Antibody substitutions against an Algoriphagus receiver domain

An aspartate on a target helix, ringed by hydrogen bonds from the antibody's CDR-H3 loop, is the most distinctive residue of this site. The target is a response regulator receiver domain-containing protein from Algoriphagus, and the binder is an Fv made of VH and VL. All structures and outcomes here are computed, not measured.

Target sequence: MNKIFLIDDDEDDQLFFKDALELINPLLQCDTAGNGKIALEKLKNNDSLPDLIFLDLNMPVMNGFEFLTEIKNKNHFNKIPIGIFTTSNIIDDIERTKNLGAKFFFTKPSDFKVLCIKLRNLLKEDFTNEDFISIK

Starting design: VH: QVQLQQSGPELEKPGASVKISCKASGYKFTNYLINWVKQSHGKSLEWIGLIISDDGETSYNQKFRGKATLTVDKSSSTAYMDLLSLTSEDSAVYFCARSSPVALRIDYWGSGTPVTVSS VL: DIELTQSPAIMSASPGEKVTMTCSASSSVKYIHWYQQKSGTSPKRWIYDTSNLFSGVPGRFSGSGSGNSYSLTISSVEAEDDATYYCQQKYGLRVTFGSGTKVEIK

In silico complex, binder last:
């Protein structure tokens, strides 16, 4: 795993996540986009695809549900594993994103140390199978 | 919204000590670091040190060892810097500044605390 | 500690000019952060991780570089860009600032 793509409109959350990744594995590349529309443009305009997408649900212009729905129809990109990374832990959101093809649902922890522990464990998983992971 | 509110200006005599406070609000205090930065009039920024808000561990610029002491009070989300044995060379504006825990990106700065040491 | 040398120390520019300033590190670093400071005010977050603009920073600003050599560019300078710009590196939990580049707008 070399490249992660984080789609999240909150600059503080983006930088918090980048710091957690640097602590876990400083060789990982992390690109970001502030909404689903910018994310789709970055995917189209980049020769190097991410190995894993972390997707927030609540974003302007194109939210996480809309992004999941849109990317299913794009054959070049629909093989990239996508997991949800959001403040929500509502059962309906978890089931809805699972049904849209998300590989995991990771509720954002408020504590940096907890984020690092849980993210490290998550990045050990194999997302090429049909299993779904919920991280609270 | 993130804010760092610093204590007011200090006027002191040589040999005195001062304690500057930096009260943080609008974020989880223990997730970030607090840096302290000196700026003498007309001069560049000089890093004094930082403190890890979660456990109180510090890292100092060697030039400021024995001059500055950094502490935190987690219950009030407040960082402190003590300056000891003041001389006229300590006259400056002192900033506290929040940084991210790993890349040390400084993203929010206090308004600064002027310290004037007169003989 | 890693020393950061900024050049030039002072420069003048007219509105609309392209401005480039440099930050040289005494040893290779992974990335540089940049701060803008106007007279009588606190520094402001400007550029992080070499090339990323913080939210609210005008698009005429850009950062680039790697290893020992970094730069900040203003594609078409405006009067509000009159300020001092500082670069910053870190190594472990130790931080160094550059000496600053003062940009004066005529």
């Amino acid at each position: 795993m070399n490249k992660i793509f984080l789609i999240d409109d909150d600059e503080d959350d983006q930088l918090f996540f980048k710091d957690a990744l640097e602590l876990i594995n400083p060789l990982l590349q992390c690109d970001t986009a502030g909404n689903g529309k910018i994310a789709l443009e970055k995917l189209k305009n980049n020769d190097s695809l991410p190995d894993l997408i972390f997707l927030d649900l609540n974003m302007p212009v194109m939210n996480g549900f809309e992004f999941l729905t849109e990317i299913k129809n794009k054959n070049h990109f629909n093989k990239i594993p996508i997991g949800i990374f959001t403040t929500s832990n509502i059962i309906d959101d978890i089931e809805r994103t699972k049904n849209l093809g998300a590989k995991f649902f990771f509720t954002k922890p408020s504590d940096f140390k907890v984020l690092c522990i849980k993210l490290r464990n998550l990045l050990k998983e194999d997302f090429t199978n049909e299993d779904f992971i919920s991280i609270k | 919204q993130v804010q760092l509110q610093q204590s007011g200006p200090e006027l002191e005599k040589p040999g005195a000590s001062v304690k500057i406070s930096c009260k943080a609000s609008g974020y989880k205090f223990t997730n970030y670091l607090i840096n302290w930065v000196k700026q003498s009039h007309g001069k560049s920024l000089e890093w004094i040190g930082l403190i890890i808000s979660d456990d109180g561990e510090t890292s100092y610029n060697q030039k400021f060892r024995g001059k500055a002491t950094l502490t935190v009070d987690k219950s009030s989300s407040t960082a402190y810097m003590d300056l000891l044995s003041l001389t006229s060379e300590d006259s400056a504006v002192y900033f506290c500044a929040r940084s991210s825990p790993v890349a040390l990106r400084i993203d929010y700065w206090g308004s600064g605390t002027p310290v004037t040491v007169s003989s | 500690d890693i020393e950061l040398t900024q050049s030039p120390a002072i420069m003048s520019a007219s509105p609309g000019e392209k401005v480039t300033m440099t930050c040289s590190a005494s040893s290779s670093v992974k990335y540089i952060h940049w701060y803008q400071q106007k007279s009588g005010t606190s520094p402001k977050r400007w550029i992080y991780d070499t090339s990323n603009l913080f939210s609210g920073v005008p698009g005429r600003f850009s950062g680039s570089g790697s290893g020992n050599s970094y730069s900040l560019t203003i594609s078409s300078v405006e009067a509000e860009d009159d300020a001092t710009y500082y670069c910053q590196q870190k190594y472990g939990l130790r931080v160094t600032f550059g000496s600053g580049t003062k940009v004066e707008i005529k």

Numbering runs sequentially along each chain and follows no antibody scheme. The aspartate is target Asp19. Around it lie the target's acidic Glu11, Asp12, Glu22 and Asp111, hydrophobic Leu15, Phe16, Leu23 and Phe112, and basic Lys18 and Lys113. Each design is made from and compared with the best so far, called the reference.

What happens when VH Ser53Pro and VH Asp107Arg are made together? Ser53, in CDR-H2, has no steady target contact, while Asp107, in CDR-H3, sits near the like charge of target Asp12.

Prediction: The pair is predicted to be advantageous and becomes the reference. Arg107 forms salt bridges with target Glu11 and Asp12 and rests against Leu15, while Pro53 makes no steady contact. VH Arg98 gains a bridge to Asp12, though some contacts disappear, including the bridge from VL Arg45 to Glu11. Turning repulsion into attraction is the likely benefit, but neither substitution is tested alone.

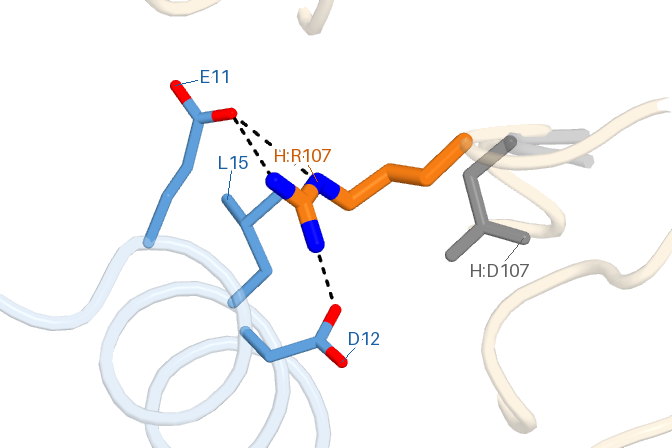
VH Asp107Arg, with the old side chain gray, the new one orange, and target Glu11, Asp12 and Leu15 blue. Dashes in these pictures mark polar contacts in a single prediction; the text follows the consensus of the predictions, so the two can differ.

How does VH Lys28Asn fare alongside VH Arg107Gln? Lys28, in CDR-H1, pairs with target Asp111, and Arg107 with target Glu11 and Asp12.

Prediction: Predicted affinity decreases. Asn28 only grazes target Ser110, and Gln107 hydrogen-bonds to Asp12 and touches Leu15. VL Arg45 recovers its bridge to Glu11, but this apparently cannot offset the missing charge pairs. The cost cannot be divided between the two substitutions.

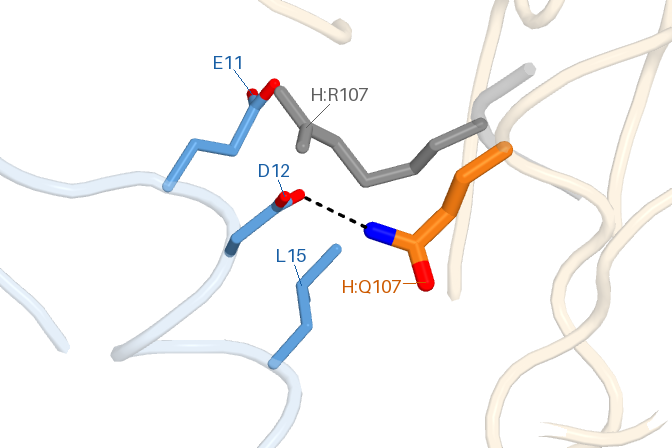
VH Arg107Gln beside target Glu11, Asp12 and Leu15.

What does VH Val102Asn do? This CDR-H3 valine lies against target Asp19, Glu22 and Phe112, and its backbone hydrogen-bonds to Asp19.

Prediction: It is predicted to weaken binding. Asn102 keeps the backbone bond and reaches target Leu23, but leaves Glu22 and Phe112. A polar amide probably suits this partly hydrophobic patch less well than valine.

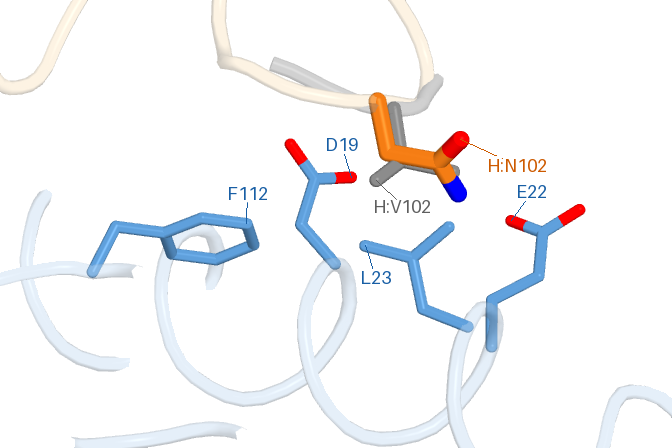
VH Val102Asn with target Asp19, Glu22, Leu23 and Phe112.

What follows from VH Ser100Met? The serine, also in CDR-H3, hydrogen-bonds to target Asp19.

Prediction: The substitution is predicted to be damaging. Methionine settles against target Leu15 and Phe16 but gives up the hydrogen bond. A short polar side chain seems to fit beside Asp19 better than a long nonpolar one.

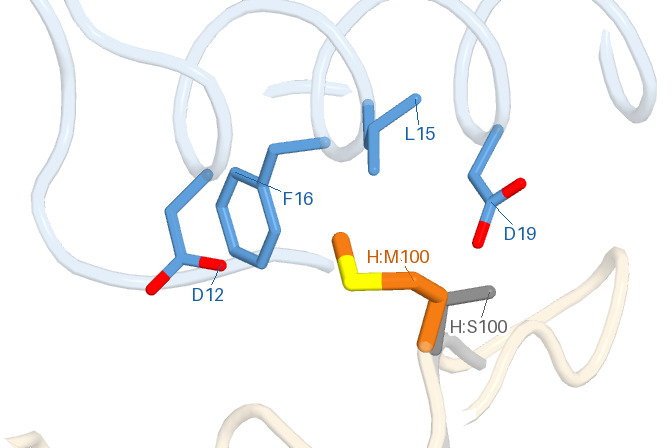
VH Ser100Met with target Asp12, Leu15, Phe16 and Asp19.

How does the interface respond to VL Phe54Arg? In the reference, this CDR-L2 ring only brushes target Glu11 and Leu15.

Prediction: Predicted affinity decreases sharply. Arg54 hardly reaches Glu11 and forms no salt bridge. VH Arg107 loses packing against target Glu11 and Asp12, and VH Arg105 loses its hydrogen bond to the Leu15 backbone and lies near target Lys18. The ring may help position neighboring binder residues.

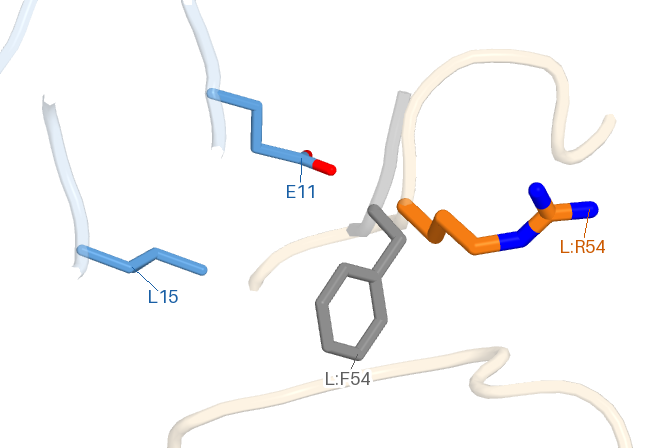
VL Phe54Arg near target Glu11 and Leu15.

And VL Phe54Lys, which replaces the same lightly touching ring with a different basic side chain?

Prediction: This is predicted to weaken binding greatly. Lys54 merely skims target Glu11, and VH Arg105 again loses its bond to the Leu15 backbone and sits near Lys18. The shared pattern suggests that losing the ring, adding a positive charge, or both disturb CDR-H3.

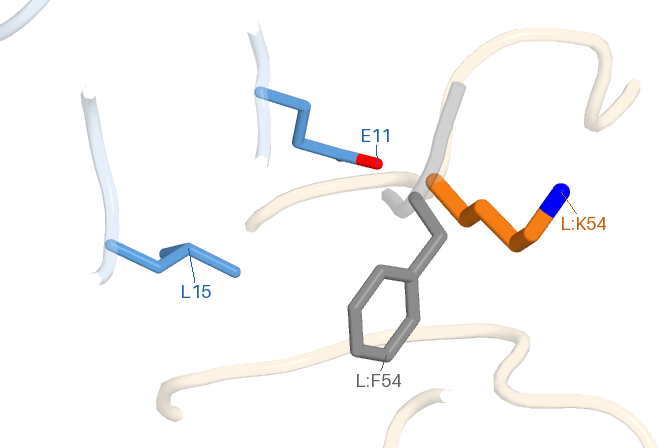
VL Phe54Lys near target Glu11 and Leu15.

What is the effect of VL Tyr91Asn? This CDR-L3 tyrosine has no lasting contact with the target.

Prediction: Predicted affinity increases, and this design becomes the reference. Asn91 has no lasting contact either, so the contacts do not explain the gain.

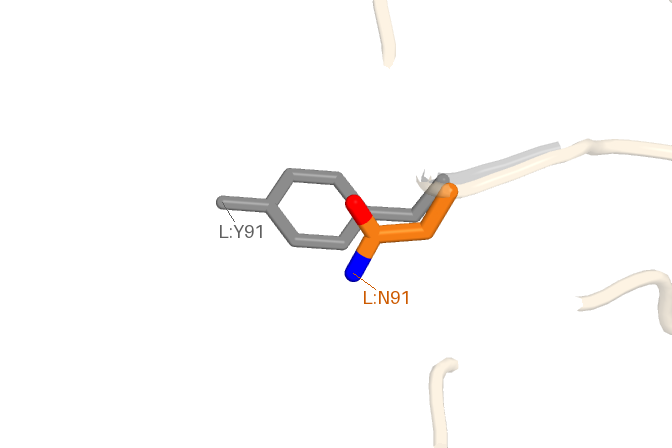
VL Tyr91Asn, with no target residue close enough to draw.

What happens with VH Ser100His plus VH Ala103His? Both original residues hydrogen-bond to target Asp19, the alanine through its backbone.

Prediction: The pair is predicted to be severely damaging. The complex cannot be modelled with confidence, so the new contacts are unknown. Two rings may crowd the loop around Asp19, though neither can be singled out.

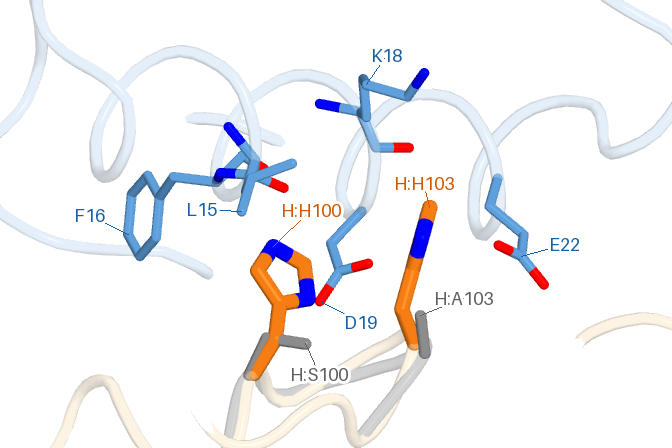
VH Ser100His and Ala103His laid onto the reference pose, with target Leu15, Phe16, Lys18, Asp19 and Glu22.

How does VL Asp49Glu fare? The aspartate, in CDR-L2, makes marginal contact with target Lys18.

Prediction: It is predicted to weaken binding. Glu49 comes near target Asp19 and Glu22, and VH Arg107 loses its packing against Leu15. The extra methylene probably carries the negative charge into a repulsive neighborhood.

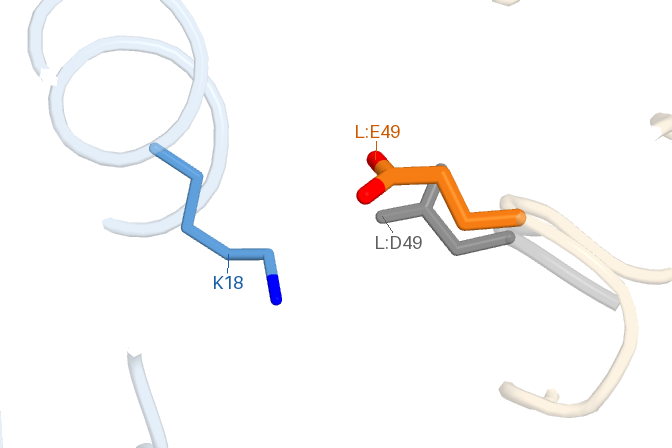
VL Asp49Glu beside target Lys18.

What does VL Ser55Pro do? The backbone of this CDR-L2 serine hydrogen-bonds to target Glu11.

Prediction: Predicted affinity decreases. Pro55 and VL Phe54 both press against Glu11, but the hydrogen bond is gone. Proline has no backbone amide hydrogen to donate, which likely accounts for the loss.

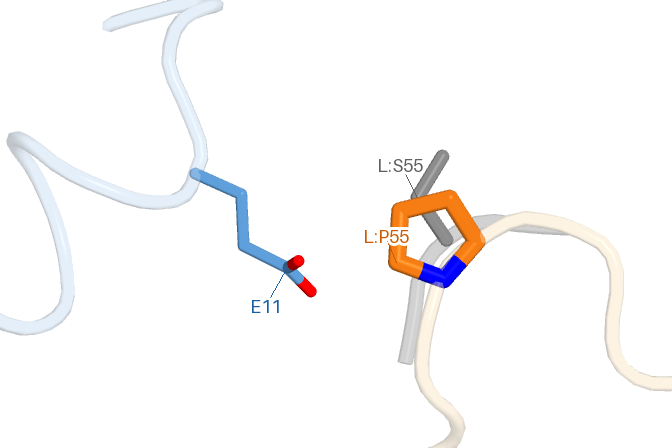
VL Ser55Pro beside target Glu11.

What about VL Ser55Asp, at the same position whose backbone bonds to target Glu11?

Prediction: It is predicted to be tolerated, with essentially no change, and the reference keeps serine. Asp55 preserves the backbone bond and adds packing against Glu11, despite their like charges. The backbone appears to matter more here than the side chain.

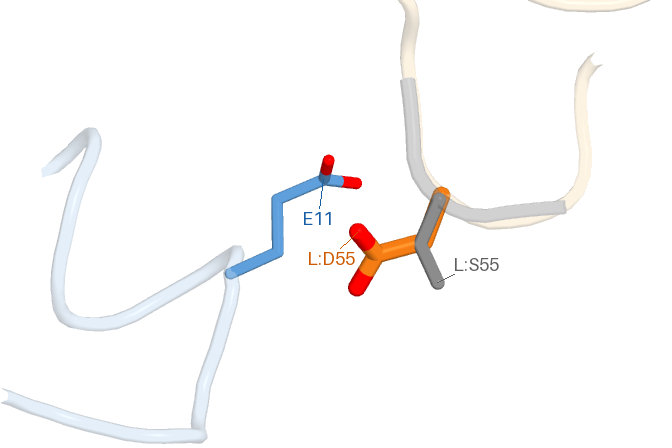
VL Ser55Asp beside target Glu11.

What follows from VH Pro101Arg? This CDR-H3 proline rests against target Asp19 and Phe112.

Prediction: The substitution is predicted to strengthen binding and joins the reference. Arg101 keeps the Phe112 contact and adds a backbone hydrogen bond to Asp19, while VH Val102 shifts from Phe112 to Leu23. The new backbone donor plausibly outweighs the like charges now close together: Arg101 with target Lys113, and VH Arg105 with target Lys18.

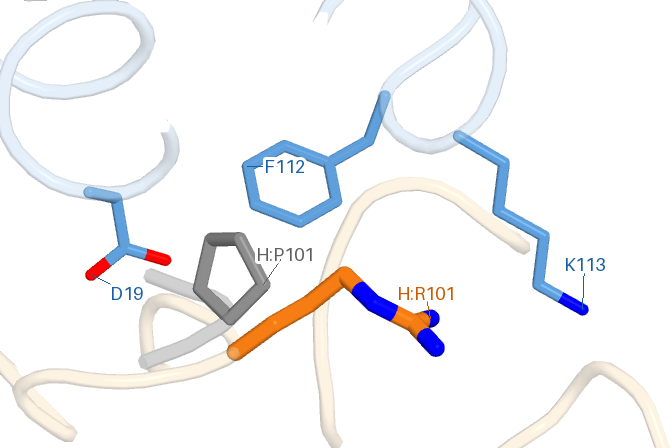
VH Pro101Arg with target Asp19, Phe112 and Lys113.

How does the interface respond to VH Arg105Lys? This CDR-H3 arginine forms a salt bridge with target Asp19, leans on Leu15 and lies near Lys18.

Prediction: Predicted affinity decreases steeply. Lys105 loses the bridge and scarcely meets Leu15, and VL Tyr31 loses packing against target Glu22. Since the charge is unchanged, arginine's reach and broad guanidinium group are probably what count.

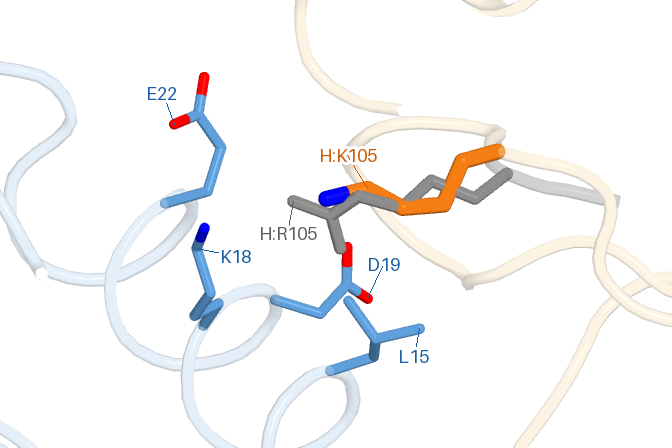
VH Arg105Lys with target Leu15, Lys18, Asp19 and Glu22.

What is the effect of VH Ser100Asp? The serine still hydrogen-bonds to target Asp19 in the reference.

Prediction: Predicted affinity stays about level, and serine is retained. Asp100 sits against Asp19 without the hydrogen bond and with a like charge. The contacts do not readily explain this tolerance, but comparison with methionine and histidine suggests that small size and polarity matter more than that particular bond.

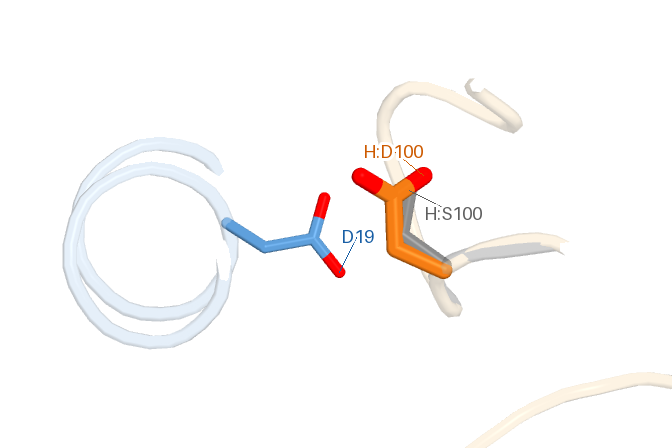
VH Ser100Asp beside target Asp19.

The best design overall carries VH Ser53Pro, Pro101Arg and Asp107Arg with VL Tyr91Asn. It is predicted to bind far better than the starting design, and its interface is modelled with confidence.

Final design: VH: QVQLQQSGPELEKPGASVKISCKASGYKFTNYLINWVKQSHGKSLEWIGLIIPDDGETSYNQKFRGKATLTVDKSSSTAYMDLLSLTSEDSAVYFCARSSRVALRIRYWGSGTPVTVSS VL: DIELTQSPAIMSASPGEKVTMTCSASSSVKYIHWYQQKSGTSPKRWIYDTSNLFSGVPGRFSGSGSGNSYSLTISSVEAEDDATYYCQQKNGLRVTFGSGTKVEIK

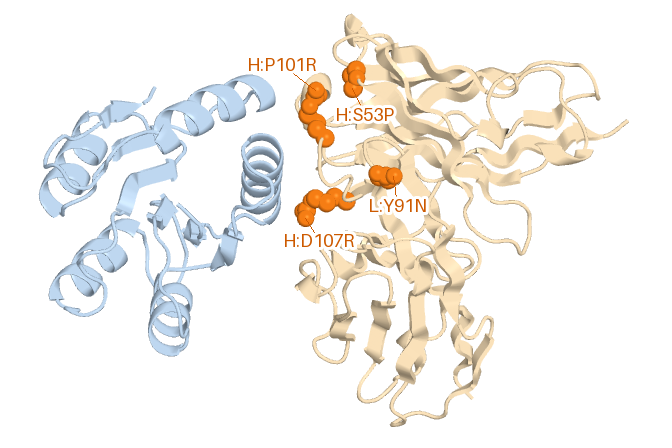
The whole final complex, with the target pale blue, the binder pale orange, and side chains that differ from the start as orange spheres.

What does this target want from a binder? The predictions favor a CDR-H3 that surrounds target Asp19, with backbone hydrogen bonds from VH 101 to 103, a small polar side chain at VH 100, hydrophobic valine at VH 102 and arginine at VH 105. They also favor positive partners for the outlying acids: VH Arg107 for target Glu11 and Asp12, VH Arg98 for Asp12, and VH Lys28 for Asp111, although the evidence at 28 and 107 comes from paired substitutions. Other modelled contacts remain untested, including VL Lys30 and Tyr31 with target Glu22, VH Asn31 and Tyr32 with Phe16, and VH Asp54 with Lys113.

In VL, the predictions favor phenylalanine at 54, a backbone donor at 55, asparagine over tyrosine at 91, and the short aspartate at 49, which pairs with target Lys18 in the final design. They disfavor bulk at VH 100, asparagine at VH 102, glutamate at VL 49 and proline at VL 55. The largest predicted losses come from basic residues at VL 54, lysine at VH 105, and histidines at VH 100 and 103 together.